# Minibinder substitutions at a VWFA domain interface

The target is a VWFA domain-containing protein from Lachnospiraceae.

Target sequence: MDGLFQEMLGASNVDIDTNVDIVFAIDATESMQPLIDKVKSLTLSFREELEKGLKENRRIIKNLRIKVIVFRDYYVDDKYAMEESQFFILPEEKQEFYNFVSQIKAGGGGDEPESGLEALALALRSDFVKDGDKKRHVIVLFTDASAHPLEQQEDGVPSNYPSNMFKNLGDLYEAWGKGQDSLGSTRNLGVQMAKDAKRLVLFAPSMYPWGEMEYQLENTIRKDMDKGNGGRDLELDDVIALIANSIA

Starting binder sequence: EVTIDLSVMTRTQAKQSFDFVQIQLAEFIANGGKNGVPIRLREPFEDELTDVSVEEAYQRFQAYLNQ

The predicted pose of the binder on its target:
């Protein structure tokens, strides 16, 4: 009995069934059409590609959901600044995932910072899976630009700006650190990521705030994006590999 | 790596990046002057981003904010 138990534990190749929720936060401003096209091409095979990326890993995807947040610039694009899907259950809802991404058109945003921090804040508040012994709550953010500081809302915001948005970057960082424990802070309303499950993957330039964020937030990885390049040189295999590594 | 391009940053972004540099300087000192964050810096009248240490970034950034 003990020898069989130890053999099972010593066989670190025992599969680990994991419930995985992924939130894509996609910059859809004018330069980003190349990335959007790449994401679209991946949607119907996304679960299969992730499973291939985990092939040499003990981690097995049990349930997979993906949500898409599309962001531009609240200060320029007004009512088109932020769009959000439901979670799609994969593979069952892969067509709905494809249809949502297929409707995204790059546009707006101008040539200045975008609302990436607001998108990240909304992603943090997603209704992430709470069931199961093993979970991953993954946010994947794609942008080729810097972000507006959250403090800019003090100077006035459009009517569709969320009234409960974090006031500053420090509050957002605190919310990331506490996860579910942040329910006691009025500044952290609704953050639902489990502390052990949370992962952040940034496909973003090293400019404010993304480069700094990589050094400030635990469980965060950044793959560099050239400013204004729209992800033209980003390889889908690298996207899958980085997401799979964040799950493993 | 962190890019701090003061020629295109708002004052609020710049102040937050300075807070970051202060934190990283303190950590660098606590680690005995090791494992500094790689920083590329450009001040408003400079043509190019340059690689700087966290110590140099702090000094130049502090001078910029005091102008």
């Amino acid at each position: 009995m003990d020898g069989l138990f130890q053999e099972m534990l010593g066989a670190s190749n025992v599969d680990i069934d994991t419930n995985v929720d992924i939130v894509f936060a996609i910059d859809a401003t004018e330069s980003m059409q190349p990335l959007i096209d790449k994401v679209k091409s991946l949607t119907l095979s996304f679960r299969e590609e992730l499973e291939k990326g985990l092939k040499e890993n003990r981690r097995i995807i049990k349930n997979l959901r993906i949500k898409v947040i599309v962001f531009r610039d609240y200060y320029v694009d007004d009512k088109y600044a932020m769009e959000e899907s439901q979670f799609f259950i994969l593979p069952e809802e892969k067509q709905e995932f494809y249809n949502f991404v297929s409707q995204i058109k790059a546009g707006g945003g101008g040539d200045e910072p975008e609302s990436g921090l607001e998108a990240l804040a909304l992603a943090l508040r997603s209704d992430f899976v709470k069931d199961g012994d093993k979970k991953r709550h993954v946010i994947v953010l794609f942008t080729d630009a810097s972000a507006h500081p959250l403090e800019q809302q003090e100077d006035g915001v459009p009517s569709n700006y969320p009234s409960n948005m974090f006031k500053n970057l420090g509050d957002l960082y605190e919310a990331w650190g506490k996860g579910q424990d942040s329910l006691g802070s009025t500044r952290n309303l609704g953050v639902q990521m489990a502390k052990d499950a949370k992962r952040l993957v940034l496909f973003a330039p090293s400019m404010y705030p993304w480069g700094e964020m990589e050094y400030q937030l635990e469980n965060t990885i950044r793959k560099d994006m050239d400013k204004g390049n729209g992800g033209r040189d980003l390889e889908l295999d690298d996207v899958i590999a980085l997401i799979a590594n964040s799950i493993a | 790596e962190v890019t701090i391009d003061l020629s295109v940053m708002t004052r609020t972004q710049a102040k937050q990046s300075f807070d970051f540099v202060q934190i990283q300087l303190a950590e660098f000192i606590a680690n005995g002057g090791k494992n500094g964050v790689p920083i590329r810096l450009r001040e408003p009248f400079e043509d190019e981003l340059t690689d700087v240490s966290v110590e140099e970034a702090y000094q130049r950034f502090q001078a910029y904010l005091n102008q």

All structures and binding outcomes described here are computed, not measured.

## The first helix and the strand pairing

The first design combines Q16W and F20Y in the binder's first helix. Q16 hydrogen-bonds to target E151 and Y208, while F20 rests against target E212, Y215 and Q216. If both substitutions are made, binding is likely to be far poorer. No reliable complex emerges, possibly because the larger side chains fit badly.

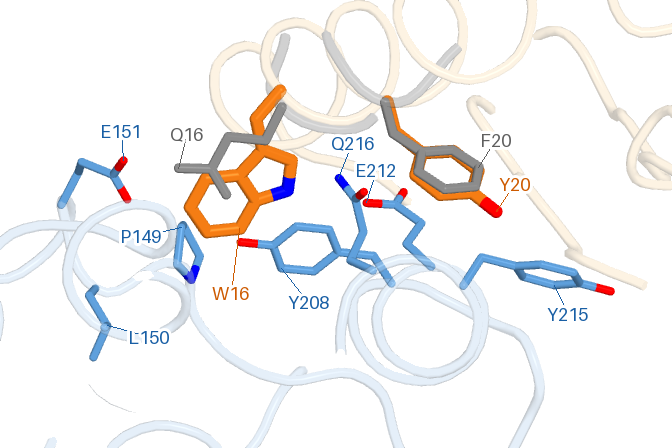
Q16W and F20Y overlaid on the starting pose near target E151, Y208 and Y215, with old side chains gray, new ones orange and target residues blue. These views use one predicted model apiece and draw its polar contacts as dashes; some don't hold up in repeat predictions, and the text doesn't count them.

The next design carries T3D and Q16D. Binder strand residue T3 pairs its backbone with target S206 and touches target M207. When these substitutions enter the starting sequence, predicted binding improves, and this becomes the working design. D3 keeps the pairing but loses target M207. D16 keeps its hydrogen bond to target Y208 and touches target L169, despite the nearby negative charge of target E151. Binder M9 and P38 gain contacts with target Y208 and Y215, respectively, so the pair may seat the binder better.

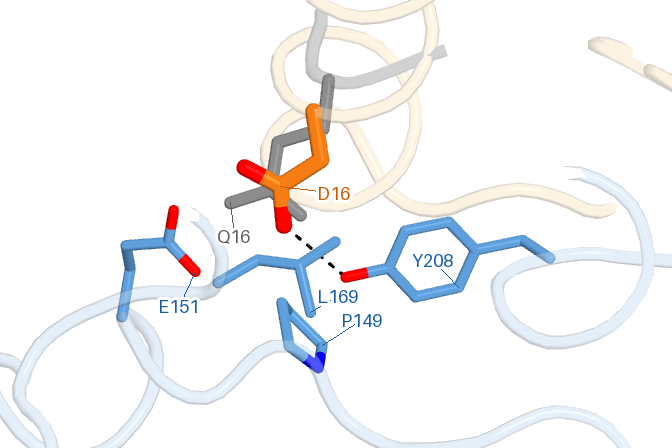
Q16D beside target E151, L169 and Y208.

Q13E and F20K then modify the helix, where Q13 hydrogen-bonds to target S146 and the backbone of target A147. Predicted affinity falls sharply, with no dependable binding mode. Both new charges may be costly to bury.

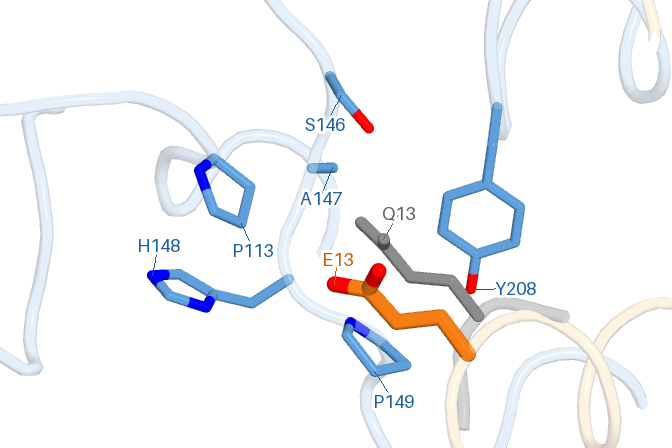
Q13E overlaid on the earlier pose near target S146 and A147.

Q13R and F20L replace the same residues, which lie against target Y208 and Y215, respectively. This mutant should bind far less avidly than the working design. Its placement is uncertain; arginine may be too long for glutamine's site, and leucine lacks a flat aromatic face.

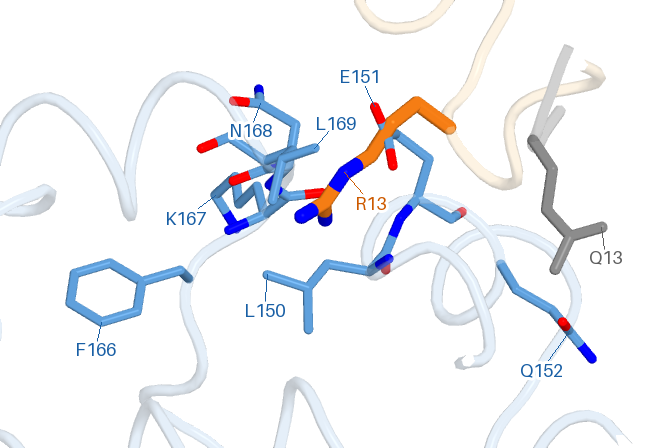
Q13R overlaid on the earlier pose near target E151 and L169.

## The helix and the loop beside target Y215

D16E lengthens the acid bonded to target Y208, and P38A replaces a loop proline touching target Y215. Under this variant, interaction is predicted to be strongly disfavoured. E16 keeps that bond and adds one to the backbone of target L169, but A38 makes no stable contact. Losing proline's packing and rigidity may contribute.

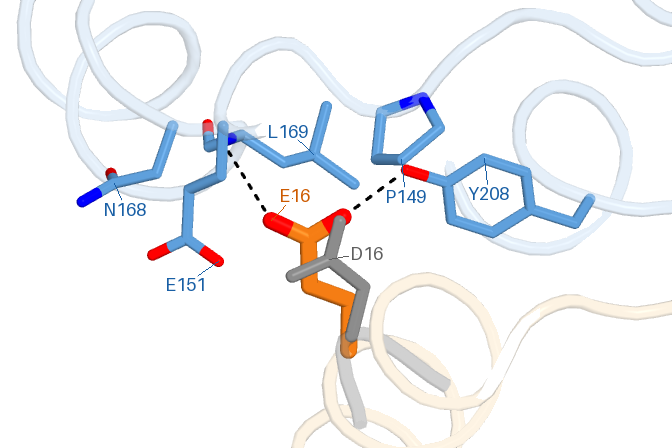
D16E beside target L169 and Y208.

S17V removes a hydroxyl bonded to target E212, while V37Q alters a loop contact with target Y215. With both made, binding is likely to be much poorer. No convincing complex forms, perhaps because valine cannot supply the hydrogen bond and glutamine offers less hydrophobic packing.

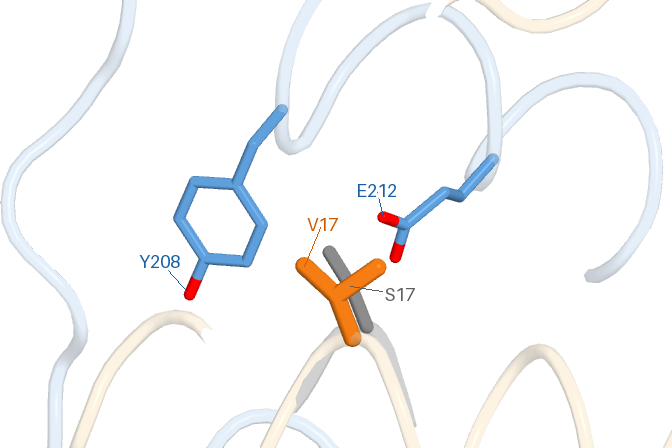
S17V overlaid on the earlier pose near target Y208 and E212.

K15R, at a helix position without stable target contact, accompanies D16E beside target Y208. When they are introduced, predicted binding weakens. R15 stays unengaged and E16 again reaches the backbone of target L169, so the contacts do not readily explain the decline.

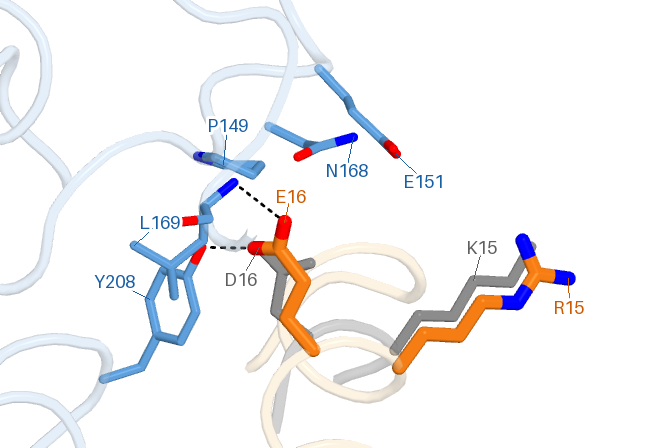
K15R and D16E, with target E151, L169 and Y208.

## The N-terminus and the helix face

E1M and F61L modify opposite ends of the binder. The E1 backbone hydrogen-bonds to target Y215 and R222, whereas F61, in the second helix, has no lasting target contact. Predicted affinity rises, and both substitutions join the working design. M1 retains the backbone bonds and adds packing against target S206, a plausible benefit, although an indirect effect of L61 cannot be excluded.

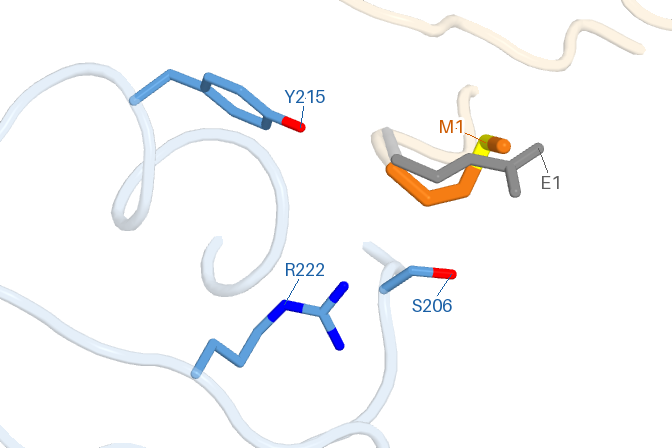
E1M beside target S206, Y215 and R222.

Q24P replaces a first-helix residue now hydrogen-bonded to target Q216, and Q59E changes a noncontacting second-helix residue. The mutant should bind less avidly than the working design. Neither new residue engages the target, and proline may distort the helix as well as removing the bond.

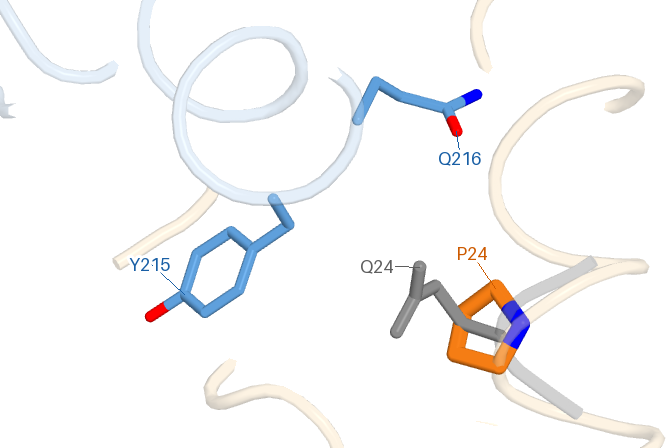
Q24P near target Y215 and Q216.

M1H changes the residue against target S206, and F20R replaces the ring against target Y215. Interaction is expected to be heavily disfavoured. The binder cannot be placed confidently, possibly because charged arginine substitutes poorly for a hydrophobic ring.

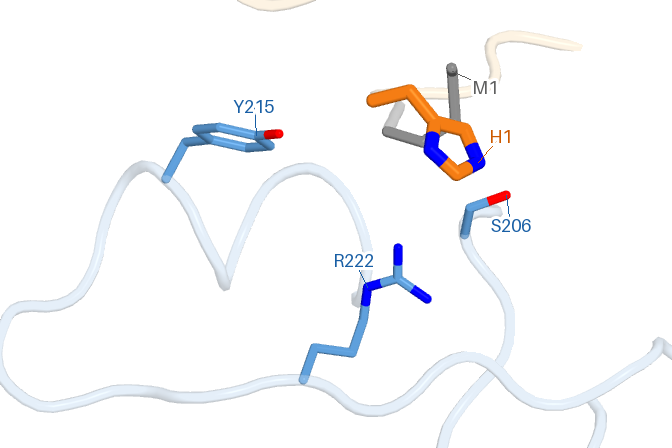
M1H overlaid on the earlier pose near target S206, Y215 and R222.

D3L and D16W replace the aspartates bonded to target S206 and Y208, respectively. If both are made, binding is likely to be far poorer. L3 keeps the backbone pairing but loses its side-chain hydrogen bond. W16 bonds to target E151 and spreads over target N168, L169 and G170. However, binder M1, Q13 and Q24 lose their respective contacts with target S206, S146 and Q216, suggesting that the added bulk displaces the binder.

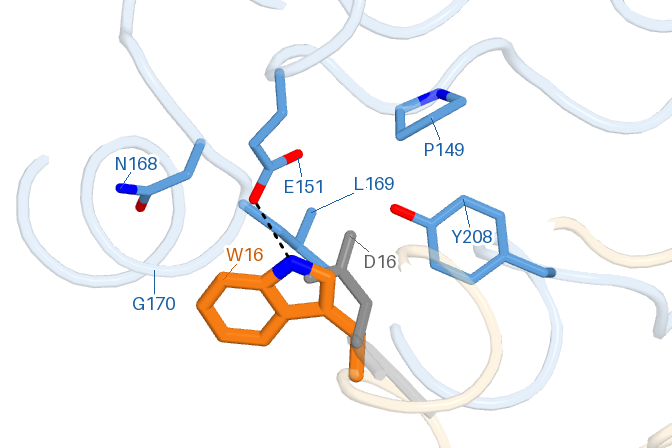
D16W among target E151, N168, L169, G170 and Y208.

Q13I removes the amide bonded to target S146 and A147, and F20D replaces the ring beside target E212. When they enter the working design, modelled binding is greatly weakened. No reliable arrangement results; isoleucine's side chain cannot hydrogen-bond, and D20 may repel target E212.

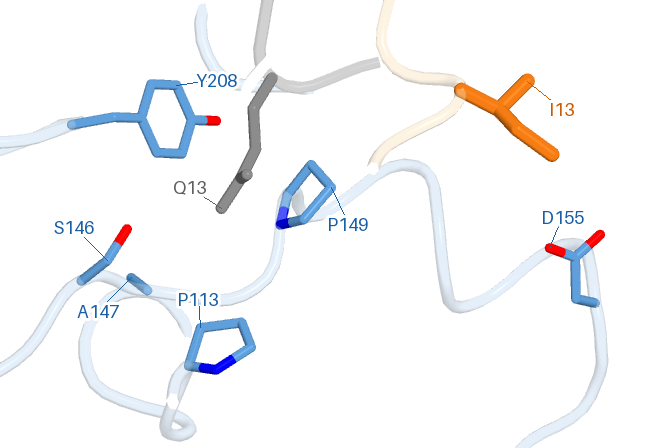
Q13I overlaid on the earlier pose near target S146, A147 and P149.

## Contacts around the target helix

S17K and V37F modify the binder's contacts with target E212 and Y215, respectively. Computed affinity falls steeply, leaving the complex poorly defined. Although lysine complements glutamate's charge, these positions may lack room for larger residues.

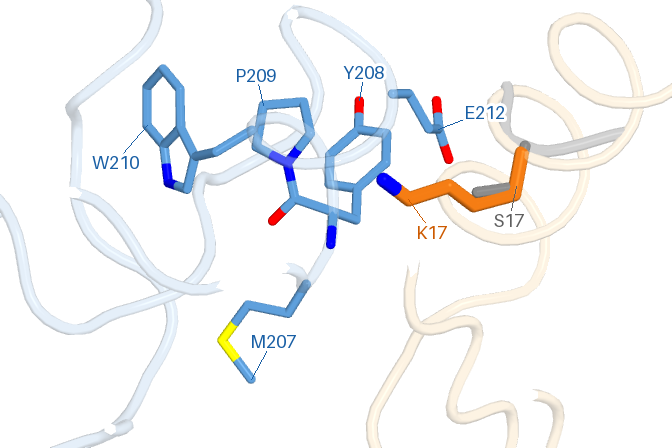
S17K overlaid on the earlier pose near target Y208 and E212.

D16E, beside target Y208, is next paired with E27R at a noncontacting first-helix position. This mutant should bind about as well as the working design, which is retained. E16 and R27 bond to the backbones of target L169 and Y215, respectively, while binder Q13 loses its bond to target S146. Gains and losses may cancel.

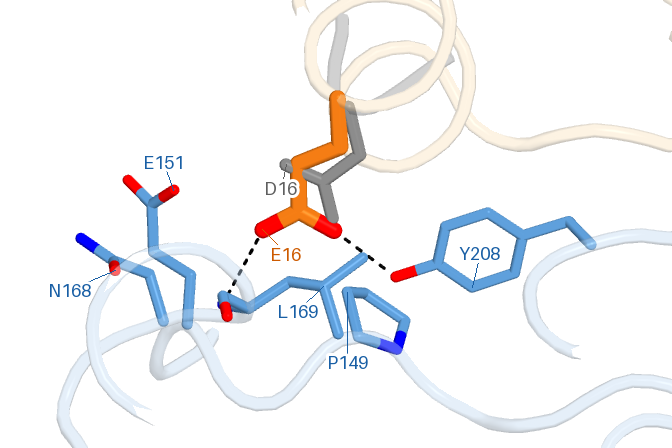
D16E near target E151, L169 and Y208.

Q13Y and F20Y place tyrosines at the positions touching target P149 and Y215, respectively. Under this variant, interaction is predicted to be strongly disfavoured. No trustworthy complex emerges; a ring may crowd the glutamine site, and the hydroxyl of Y20 may lack a partner.

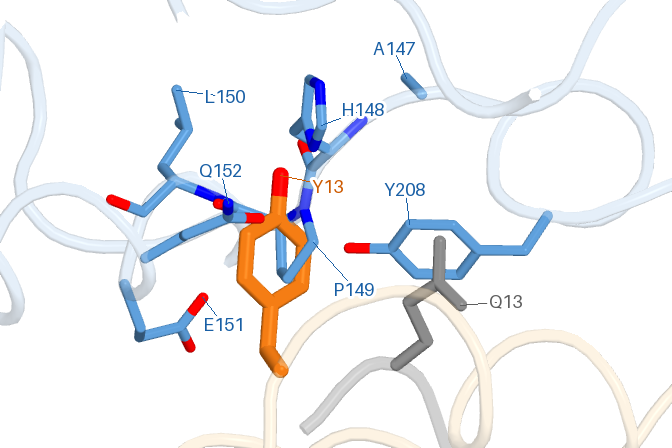
Q13Y overlaid on the earlier pose near target A147, P149 and Y208.

V2N changes a strand residue nestled against target G211, E212 and Y215, while Q24Y replaces the partner of target Q216. With both made, binding is likely to be much poorer. The binder's position is unresolved, perhaps reflecting the loss of both hydrophobic packing and an amide hydrogen bond.

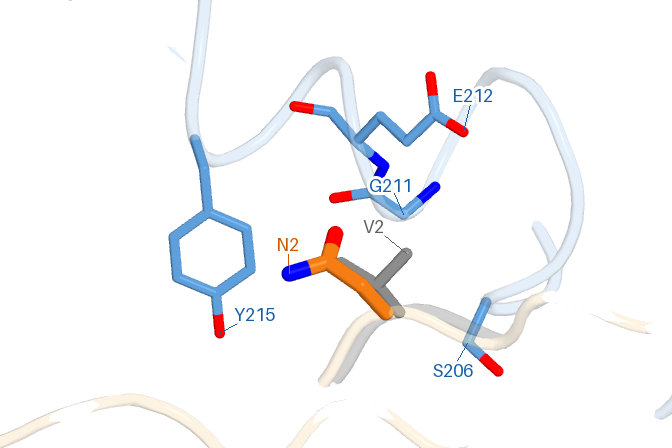
V2N overlaid on the earlier pose near target G211, E212 and Y215.

F20L and P38I alter two residues touching target Y215. When they are introduced, predicted binding is greatly weakened, with no well-defined complex. Both replacements are nonpolar, which suggests that shape or loop rigidity matters beyond hydrophobicity.

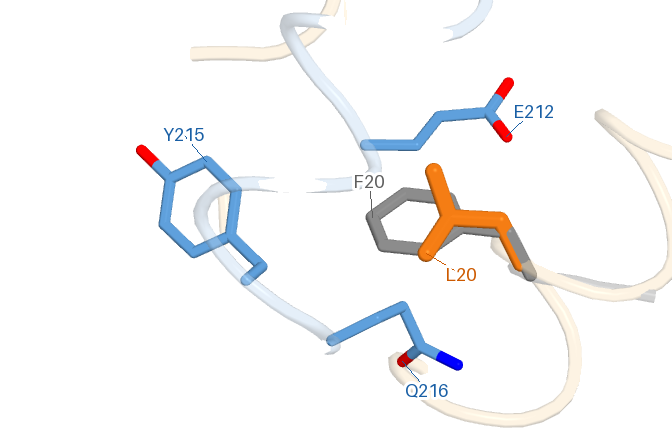
F20L overlaid on the earlier pose near target E212, Y215 and Q216.

F20A and V37Q also modify two neighbours of target Y215. Predicted affinity falls sharply, and no credible binding mode appears. Removing the ring while making the loop more polar probably dismantles the packing around this tyrosine.

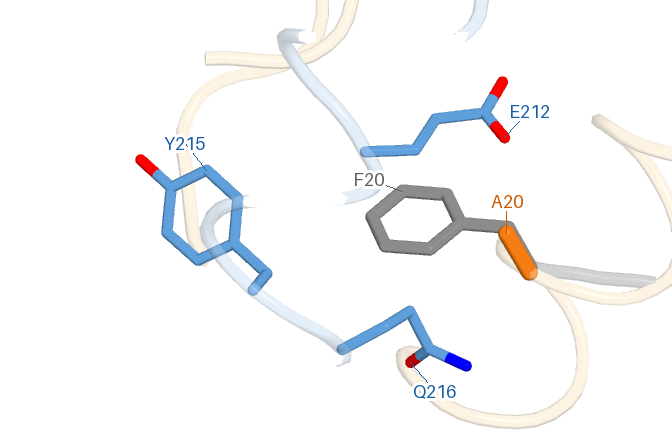
F20A overlaid on the earlier pose near target E212, Y215 and Q216.

## The whole interface

The best design carries E1M, T3D, Q16D and F61L. Its interface is confidently modelled, and it is predicted to bind far better than the starting design.

Final binder sequence: MVDIDLSVMTRTQAKDSFDFVQIQLAEFIANGGKNGVPIRLREPFEDELTDVSVEEAYQRLQAYLNQ

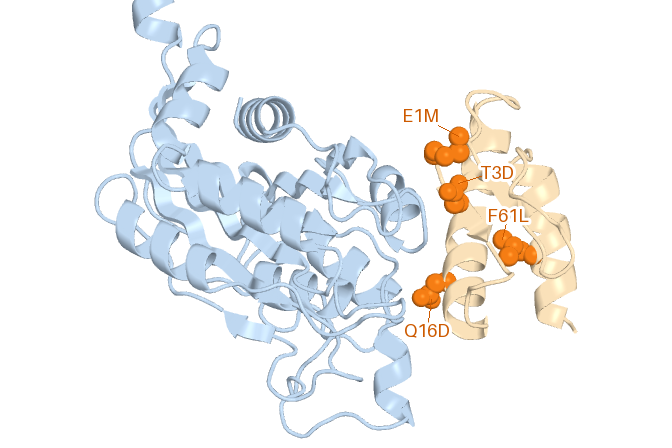
The final complex, with the target pale blue, the binder pale orange and side chains that differ from the start as orange spheres.

The predictions favour close nonpolar packing around target Y215, supplied by binder V2, F20, V37 and P38. They also favour compact polar residues along the helix: Q13 for target S146 and A147, D16 for target Y208, S17 for target E212 and Q24 for target Q216. At the N-terminus, the preferred M1 and D3 combine backbone hydrogen bonds with side-chain contacts to target S206.

Every design that replaces binder F20 or Q13 is predicted to bind far worse, although substitutions always come in pairs, so individual contributions remain inferences. The predictions argue against tryptophan at binder position 16, proline at position 24 and polar replacements in the nonpolar cluster. They favour preserving the fit of the whole interface over adding contacts at a single residue.